# Fitting a minibinder to a helix and strand of a PIN domain

An exposed leucine at the end of a helix, just before the chain turns into an accessible strand, marked this site on the target, a PIN domain-containing protein from Bacteria candidate phyla.

Target sequence: MLKVVLDTNQLVSSLLSTRGLQRQLIDAWRQRAFLLLLVPGQIDELAEILSRPKIKKRYRIDPRDREAFLQLFRLDTVLLPHMTAPGVCRDPDDDYLLGCAAAGRADYLVTGDEDLLSIGRYRDVTILSARDFLAIIAR

Starting 75-residue minibinder: MPNYTPEDLKELIRLLFRILKLFEKRGLPAAVRNRRDGRRIEIKIDVEGQEIDLGSEDPEELFEALRKIAEELAQ

That leucine, target Leu75, lay against binder Leu9, Asn34, Arg36 and Ile41. The binder's first helix ran past target Gln71, Arg74 and Leu79, while binder Val32 paired backbone to backbone with that same Leu79. All structures here were computed, and each effect on binding was judged from a modelled interface rather than measured. Substitutions always refer to the binder, and each design was built on the best so far, the working design.

## The first helix and first strand

F17A/L20F/E24D/R33K was disfavored by the calculation. Binder Phe17 had covered target Pro40 and Leu79, while binder Leu20, Glu24 and Arg33 had met target Leu79, His82 and Val78, respectively. The variant could not be placed reliably. Losing the Phe17 ring plausibly left a nonpolar patch uncovered, though any of the four changes could have contributed.

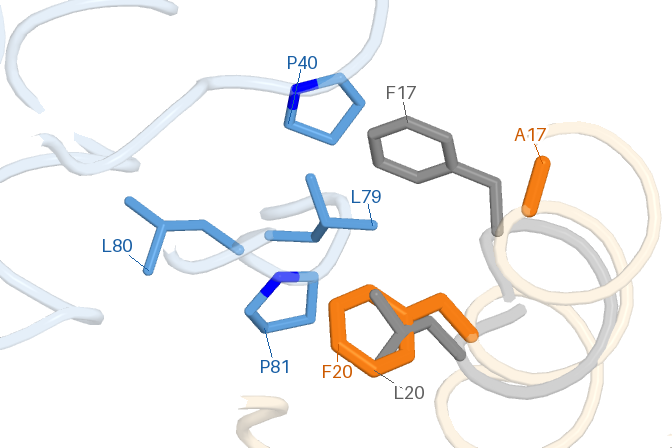
L20F and F17A are overlaid on the earlier pose near target Pro40 and Leu79, with old side chains gray, new ones orange and target residues blue. Here and below, any dashes link polar atoms that lie close in one sampled model; the text goes by what most predictions agree on, which may be fewer bonds.

For L9Y/L20Y/R33V, predicted binding was weaker than for the starting design. Binder Leu9 had rested on target Gln71 and Leu75. Two leucines became bulkier tyrosines and the side chain over target Val78 was shortened, but without a dependable pose the cause stayed unclear.

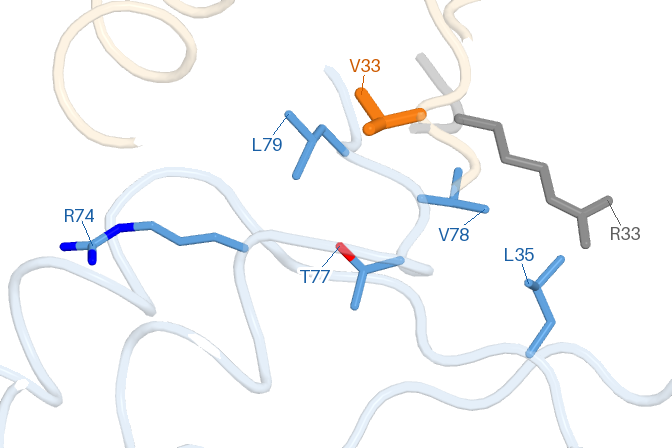
R33V is overlaid on the earlier pose beside target Leu35 and Val78.

L9Q/K10H/I13W/F17W was expected to reduce affinity. Binder Lys10 and Ile13 had both leaned on target Arg74, and no trustworthy arrangement replaced those contacts. Two tryptophans a helical turn apart may have crowded this face.

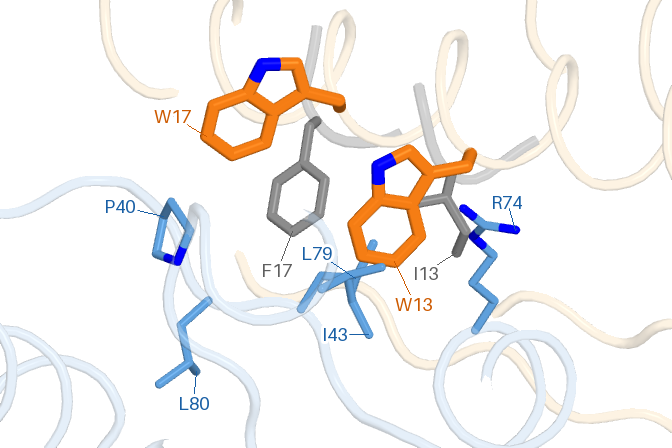
I13W and F17W appear with target Pro40, Ile43, Arg74 and Leu79.

L16K was predicted to be highly advantageous and became the working design. Binder Leu16 had touched target Leu79, whereas lysine hydrogen-bonded to the backbone of target Arg74. Carbonyls at the end of a helix often lack partners, so an amine there probably acted as a cap. The pose also shifted: binder Ile13 gained target Leu75, and binder Leu20 gained target Leu80 and Pro81. In exchange, binder Pro6 and Leu9 lost contacts with target Gln71, and binder Lys10 left target Arg74.

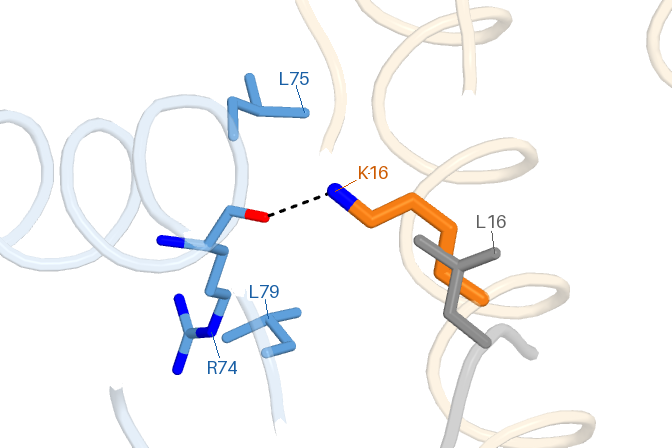
L16K is shown with target Arg74, Leu75 and Leu79.

## Along the target strand and its flanking loops

I13L/L20R/R33P/D46I was expected to be a much weaker binder than the working design. Binder Leu20 had spanned target Leu79 to Pro81, binder Arg33 had lain over target Leu35 and Val78, and binder Asp46 had formed a salt bridge with target Arg105. No reliable complex emerged. Likely liabilities included a charge on a nonpolar patch, a proline within a strand and the removal of the acid.

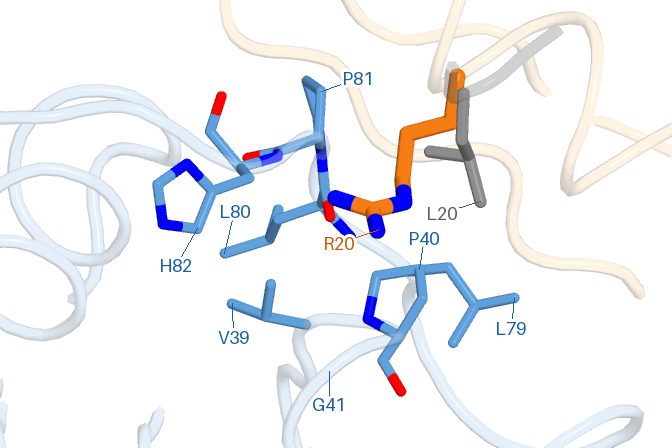
L20R is overlaid on the earlier pose near target Pro40, Leu79, Leu80 and Pro81.

The calculation strongly disfavored D8E/E24D/N34V/K68E. Binder Glu24 had touched target His82, and binder Asn34 had hydrogen-bonded to the backbone of target Leu75; the other two positions had no steady partner. A valine side chain cannot make that bond, but the variant's placement was too uncertain to assign blame.

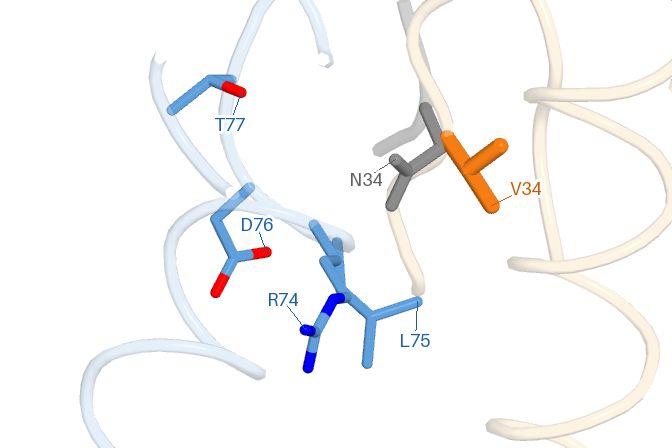
N34V is overlaid on the earlier pose beside target Leu75, Asp76 and Thr77.

I19A/L20Y/R33Q/N34V was expected to enhance affinity, and all four substitutions were carried forward. Binder Tyr20 kept the leucine's contacts and added a hydrogen bond to the backbone of target Leu80. Binder Gln33 held target Val78 but not Leu35, binder Val34 touched target Leu75 without the former hydrogen bond, and binder position 19 still had no steady partner. Binder Leu12 and Lys16 gained contacts with target Leu75, as did binder Ile13 with target Gln71, while binder Phe17, Phe23 and Glu24 let go of target Pro40, Pro81 and His82, respectively.

Tyrosine plausibly suited a nonpolar patch edged by exposed backbone. Still, L20Y and N34V had each appeared in a disfavored design, so the accompanying residues evidently mattered.

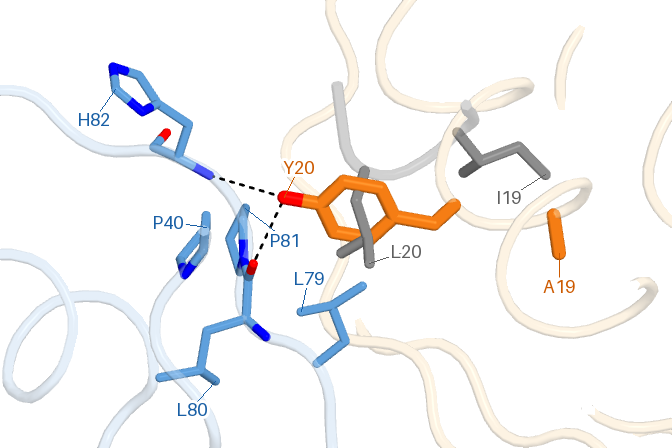
L20Y and I19A are shown with target Leu79, Leu80 and Pro81.

## The target helix and the binder's loops

With Y4N/L12E/I13L/P29H, predicted binding was far weaker. Binder Tyr4, Leu12 and Ile13 had surrounded target Leu75, and binder Pro29 had met target Pro81. The variant found no convincing pose, perhaps because asparagine and glutamate made a poor cover for a leucine.

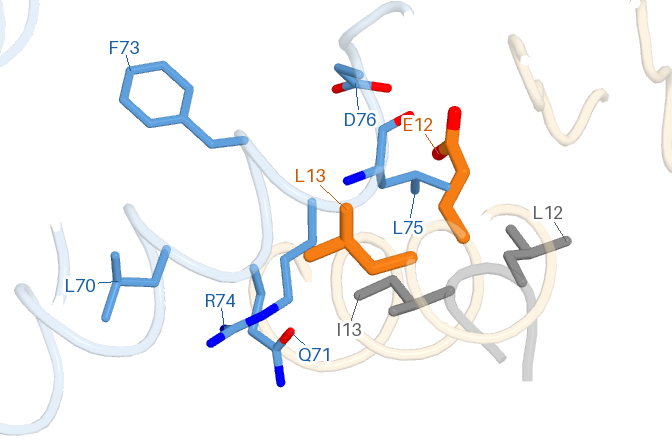
I13L and L12E are overlaid on the earlier pose near target Gln71, Arg74 and Leu75.

P2R/F17E/A31S was predicted to be severely damaging. Binder Phe17 had bridged target Arg74 and Leu79, binder Ala31 had sat against target Leu80, and binder Pro2 had only grazed target Arg32. The new contacts could not be established, but making two nonpolar contact residues polar was a likely cost.

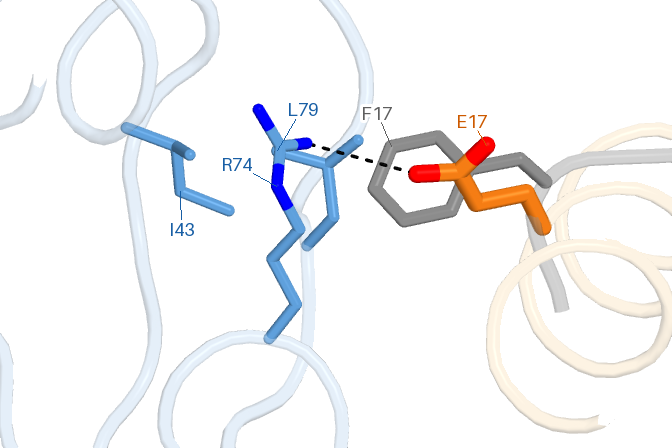
F17E appears with target Ile43, Arg74 and Leu79.

D58N was predicted to be tolerated, with essentially no change. Neither side chain at this binder loop position made steady contact with the target, and the working design kept its aspartate.

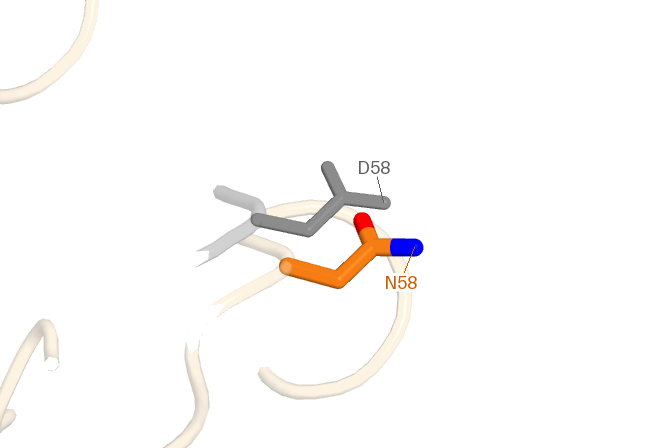
D58N is shown with no target residue close enough to draw.

P2I/I13L/A30V was strongly disfavored by the calculation. Binder Ile13 had nestled among target Gln71, Arg74 and Leu75, whereas binder Pro2 and Ala30 had made only glancing contacts, the latter with target Leu79 to Pro81. Although all three stayed nonpolar, the pose became uncertain. Shape may have mattered, whether the branching at binder position 13 or the limited room at position 30.

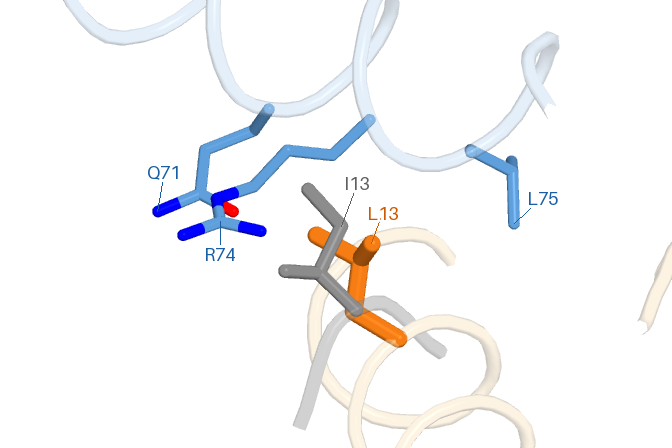
I13L is shown among target Gln71, Arg74 and Leu75.

A large loss of affinity was expected from I13M/Y20F/A30I/E48D. It removed the binder Tyr20 hydroxyl, partner to the target Leu80 backbone, while again replacing binder Ile13 and enlarging Ala30. Binder Glu48 had merely brushed target Arg105. With no credible pose, these effects could not be separated.

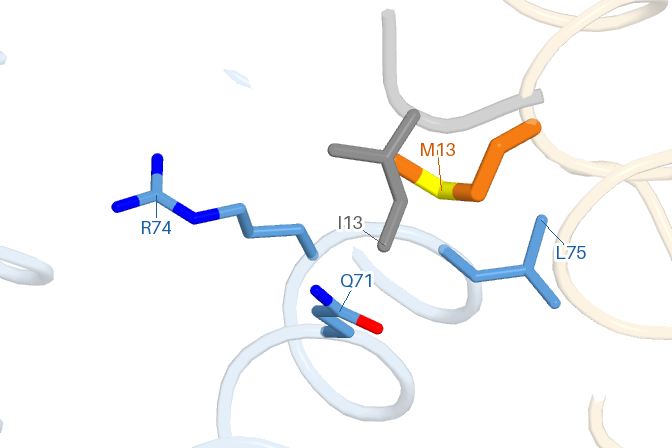
I13M appears beside target Gln71, Arg74 and Leu75.

Predicted binding was much weaker for L12M/I13R/V32T/D46W. Binder Leu12 and Ile13 had shared target Leu75, and binder Val32 had paired with target Leu79. The variant's position was unresolved. Threonine could in principle keep a backbone pairing, but tryptophan could not keep binder Asp46's salt bridge to target Arg105.

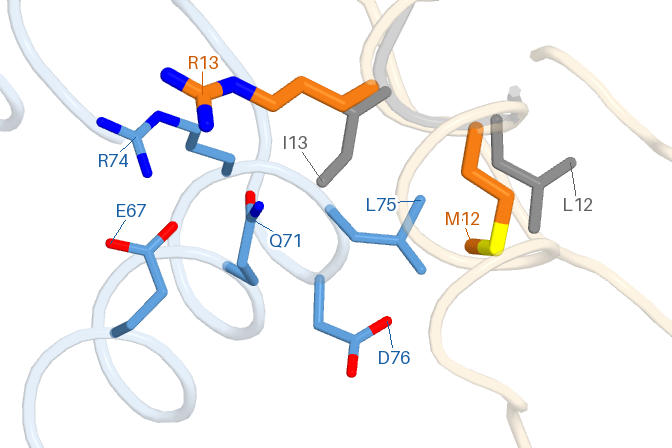
I13R and L12M are overlaid on the earlier pose near target Gln71, Arg74 and Leu75.

## The polar rim at target Gln71 and Arg105

P6E/L9K/Q50R was favored by the calculation and became the working design. Binder Pro6 had by then no steady partner, whereas Glu6 hydrogen-bonded to target Gln71. Binder Lys9 retained the leucine's contacts with target Gln71 and Leu75, presumably through its long aliphatic stem. Binder Arg50 made no steady contact, but its neighbor Glu51 gained a salt bridge to target Arg105. The new polar links may have outweighed the lost hydrogen bond from binder Lys16 to the target Leu75 backbone.

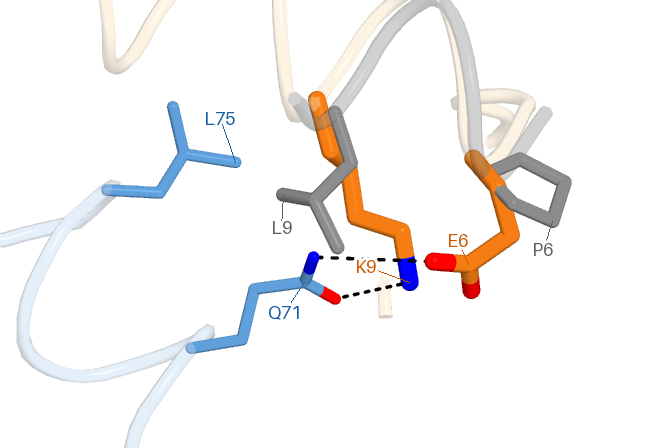
L9K and P6E are shown with target Gln71 and Leu75.

P2Q/L12I/A30D/A31H was predicted to be very damaging. The binder adopted a different pose, in which its Asp30 formed a salt bridge with target Arg105 and used its backbone to hydrogen-bond to target Lys3. Binder positions 2, 12 and 31 lost their partners, including target Leu75 and Leu80, and the new bonds apparently did not compensate.

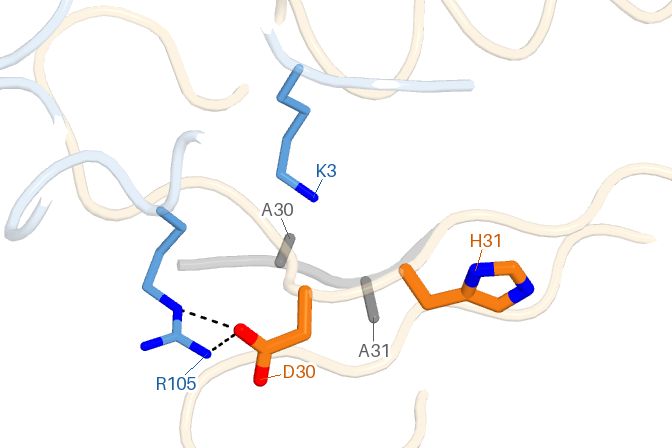
A30D and A31H appear near target Lys3 and Arg105, with the old binder laid onto the new pose.

M1Q/Y4R/I13R/E51F was expected to reduce affinity sharply. Binder Arg13 kept the isoleucine's partners and even hydrogen-bonded to target Gln71. However, binder Arg4 lost target Leu75, binder Phe17 lost target Leu79, and binder Gln1 gave up a faint touch on target Arg30. Binder Phe51 lay against target Arg105 with no salt bridge. Together, these losses probably outweighed the added bond.

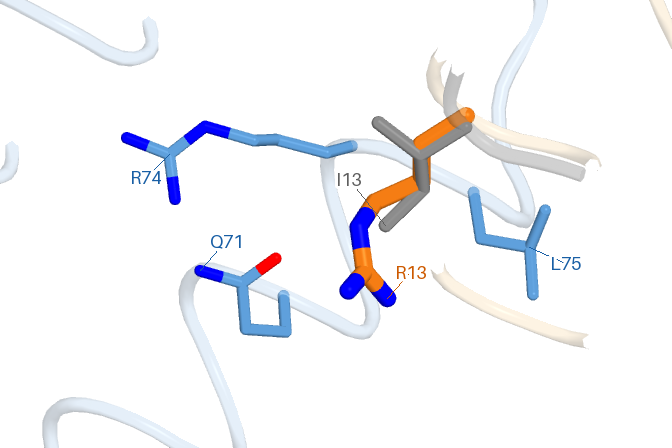
I13R is shown with target Gln71, Arg74 and Leu75.

## The assembled interface

The best design carried P6E/L9K/L16K/I19A/L20Y/R33Q/N34V/Q50R. Its interface was modelled with confidence, and its predicted binding was far stronger than at the start.

Final sequence: MPNYTEEDKKELIRLKFRAYKLFEKRGLPAAVQVRRDGRRIEIKIDVEGREIDLGSEDPEELFEALRKIAEELAQ

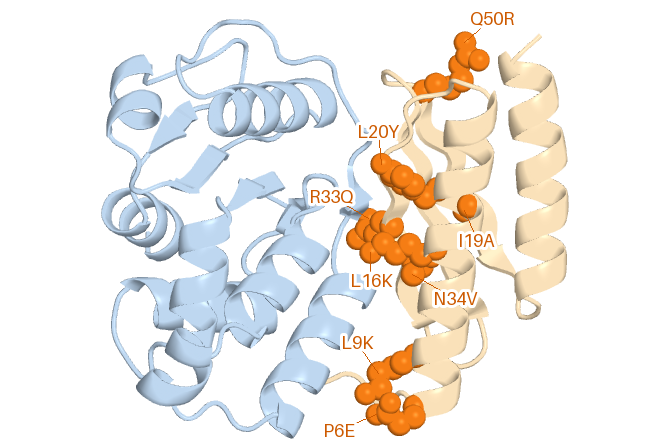
The whole final complex shows the target in pale blue and the binder in pale orange, with side chains that differ from the start as orange spheres.

The predictions most clearly favored lysine at binder position 16, the only gain traced to a single substitution. It ended up hydrogen-bonded to the target Arg74 backbone and to both the backbone and side chain of target Thr77. They also favored a nonpolar cover for target Leu75, supplied by binder Tyr4, Leu12, Ile13 and the stem of Lys9. Along target Val78 to Pro81, the preferred design used aromatic binder Phe17 and Tyr20, small Ala30 and Ala31, and the backbone pairing of Val32. At the rim it used acids: binder Glu6 for target Gln71, and binder Asp46 and Glu51 for target Arg105.

The predictions went against every design that replaced binder Ile13 or Phe17, enlarged Ala30 or Ala31, or removed an acid paired with target Arg105. Those substitutions always came with others, so they are changes to avoid on suspicion, with their individual costs unknown.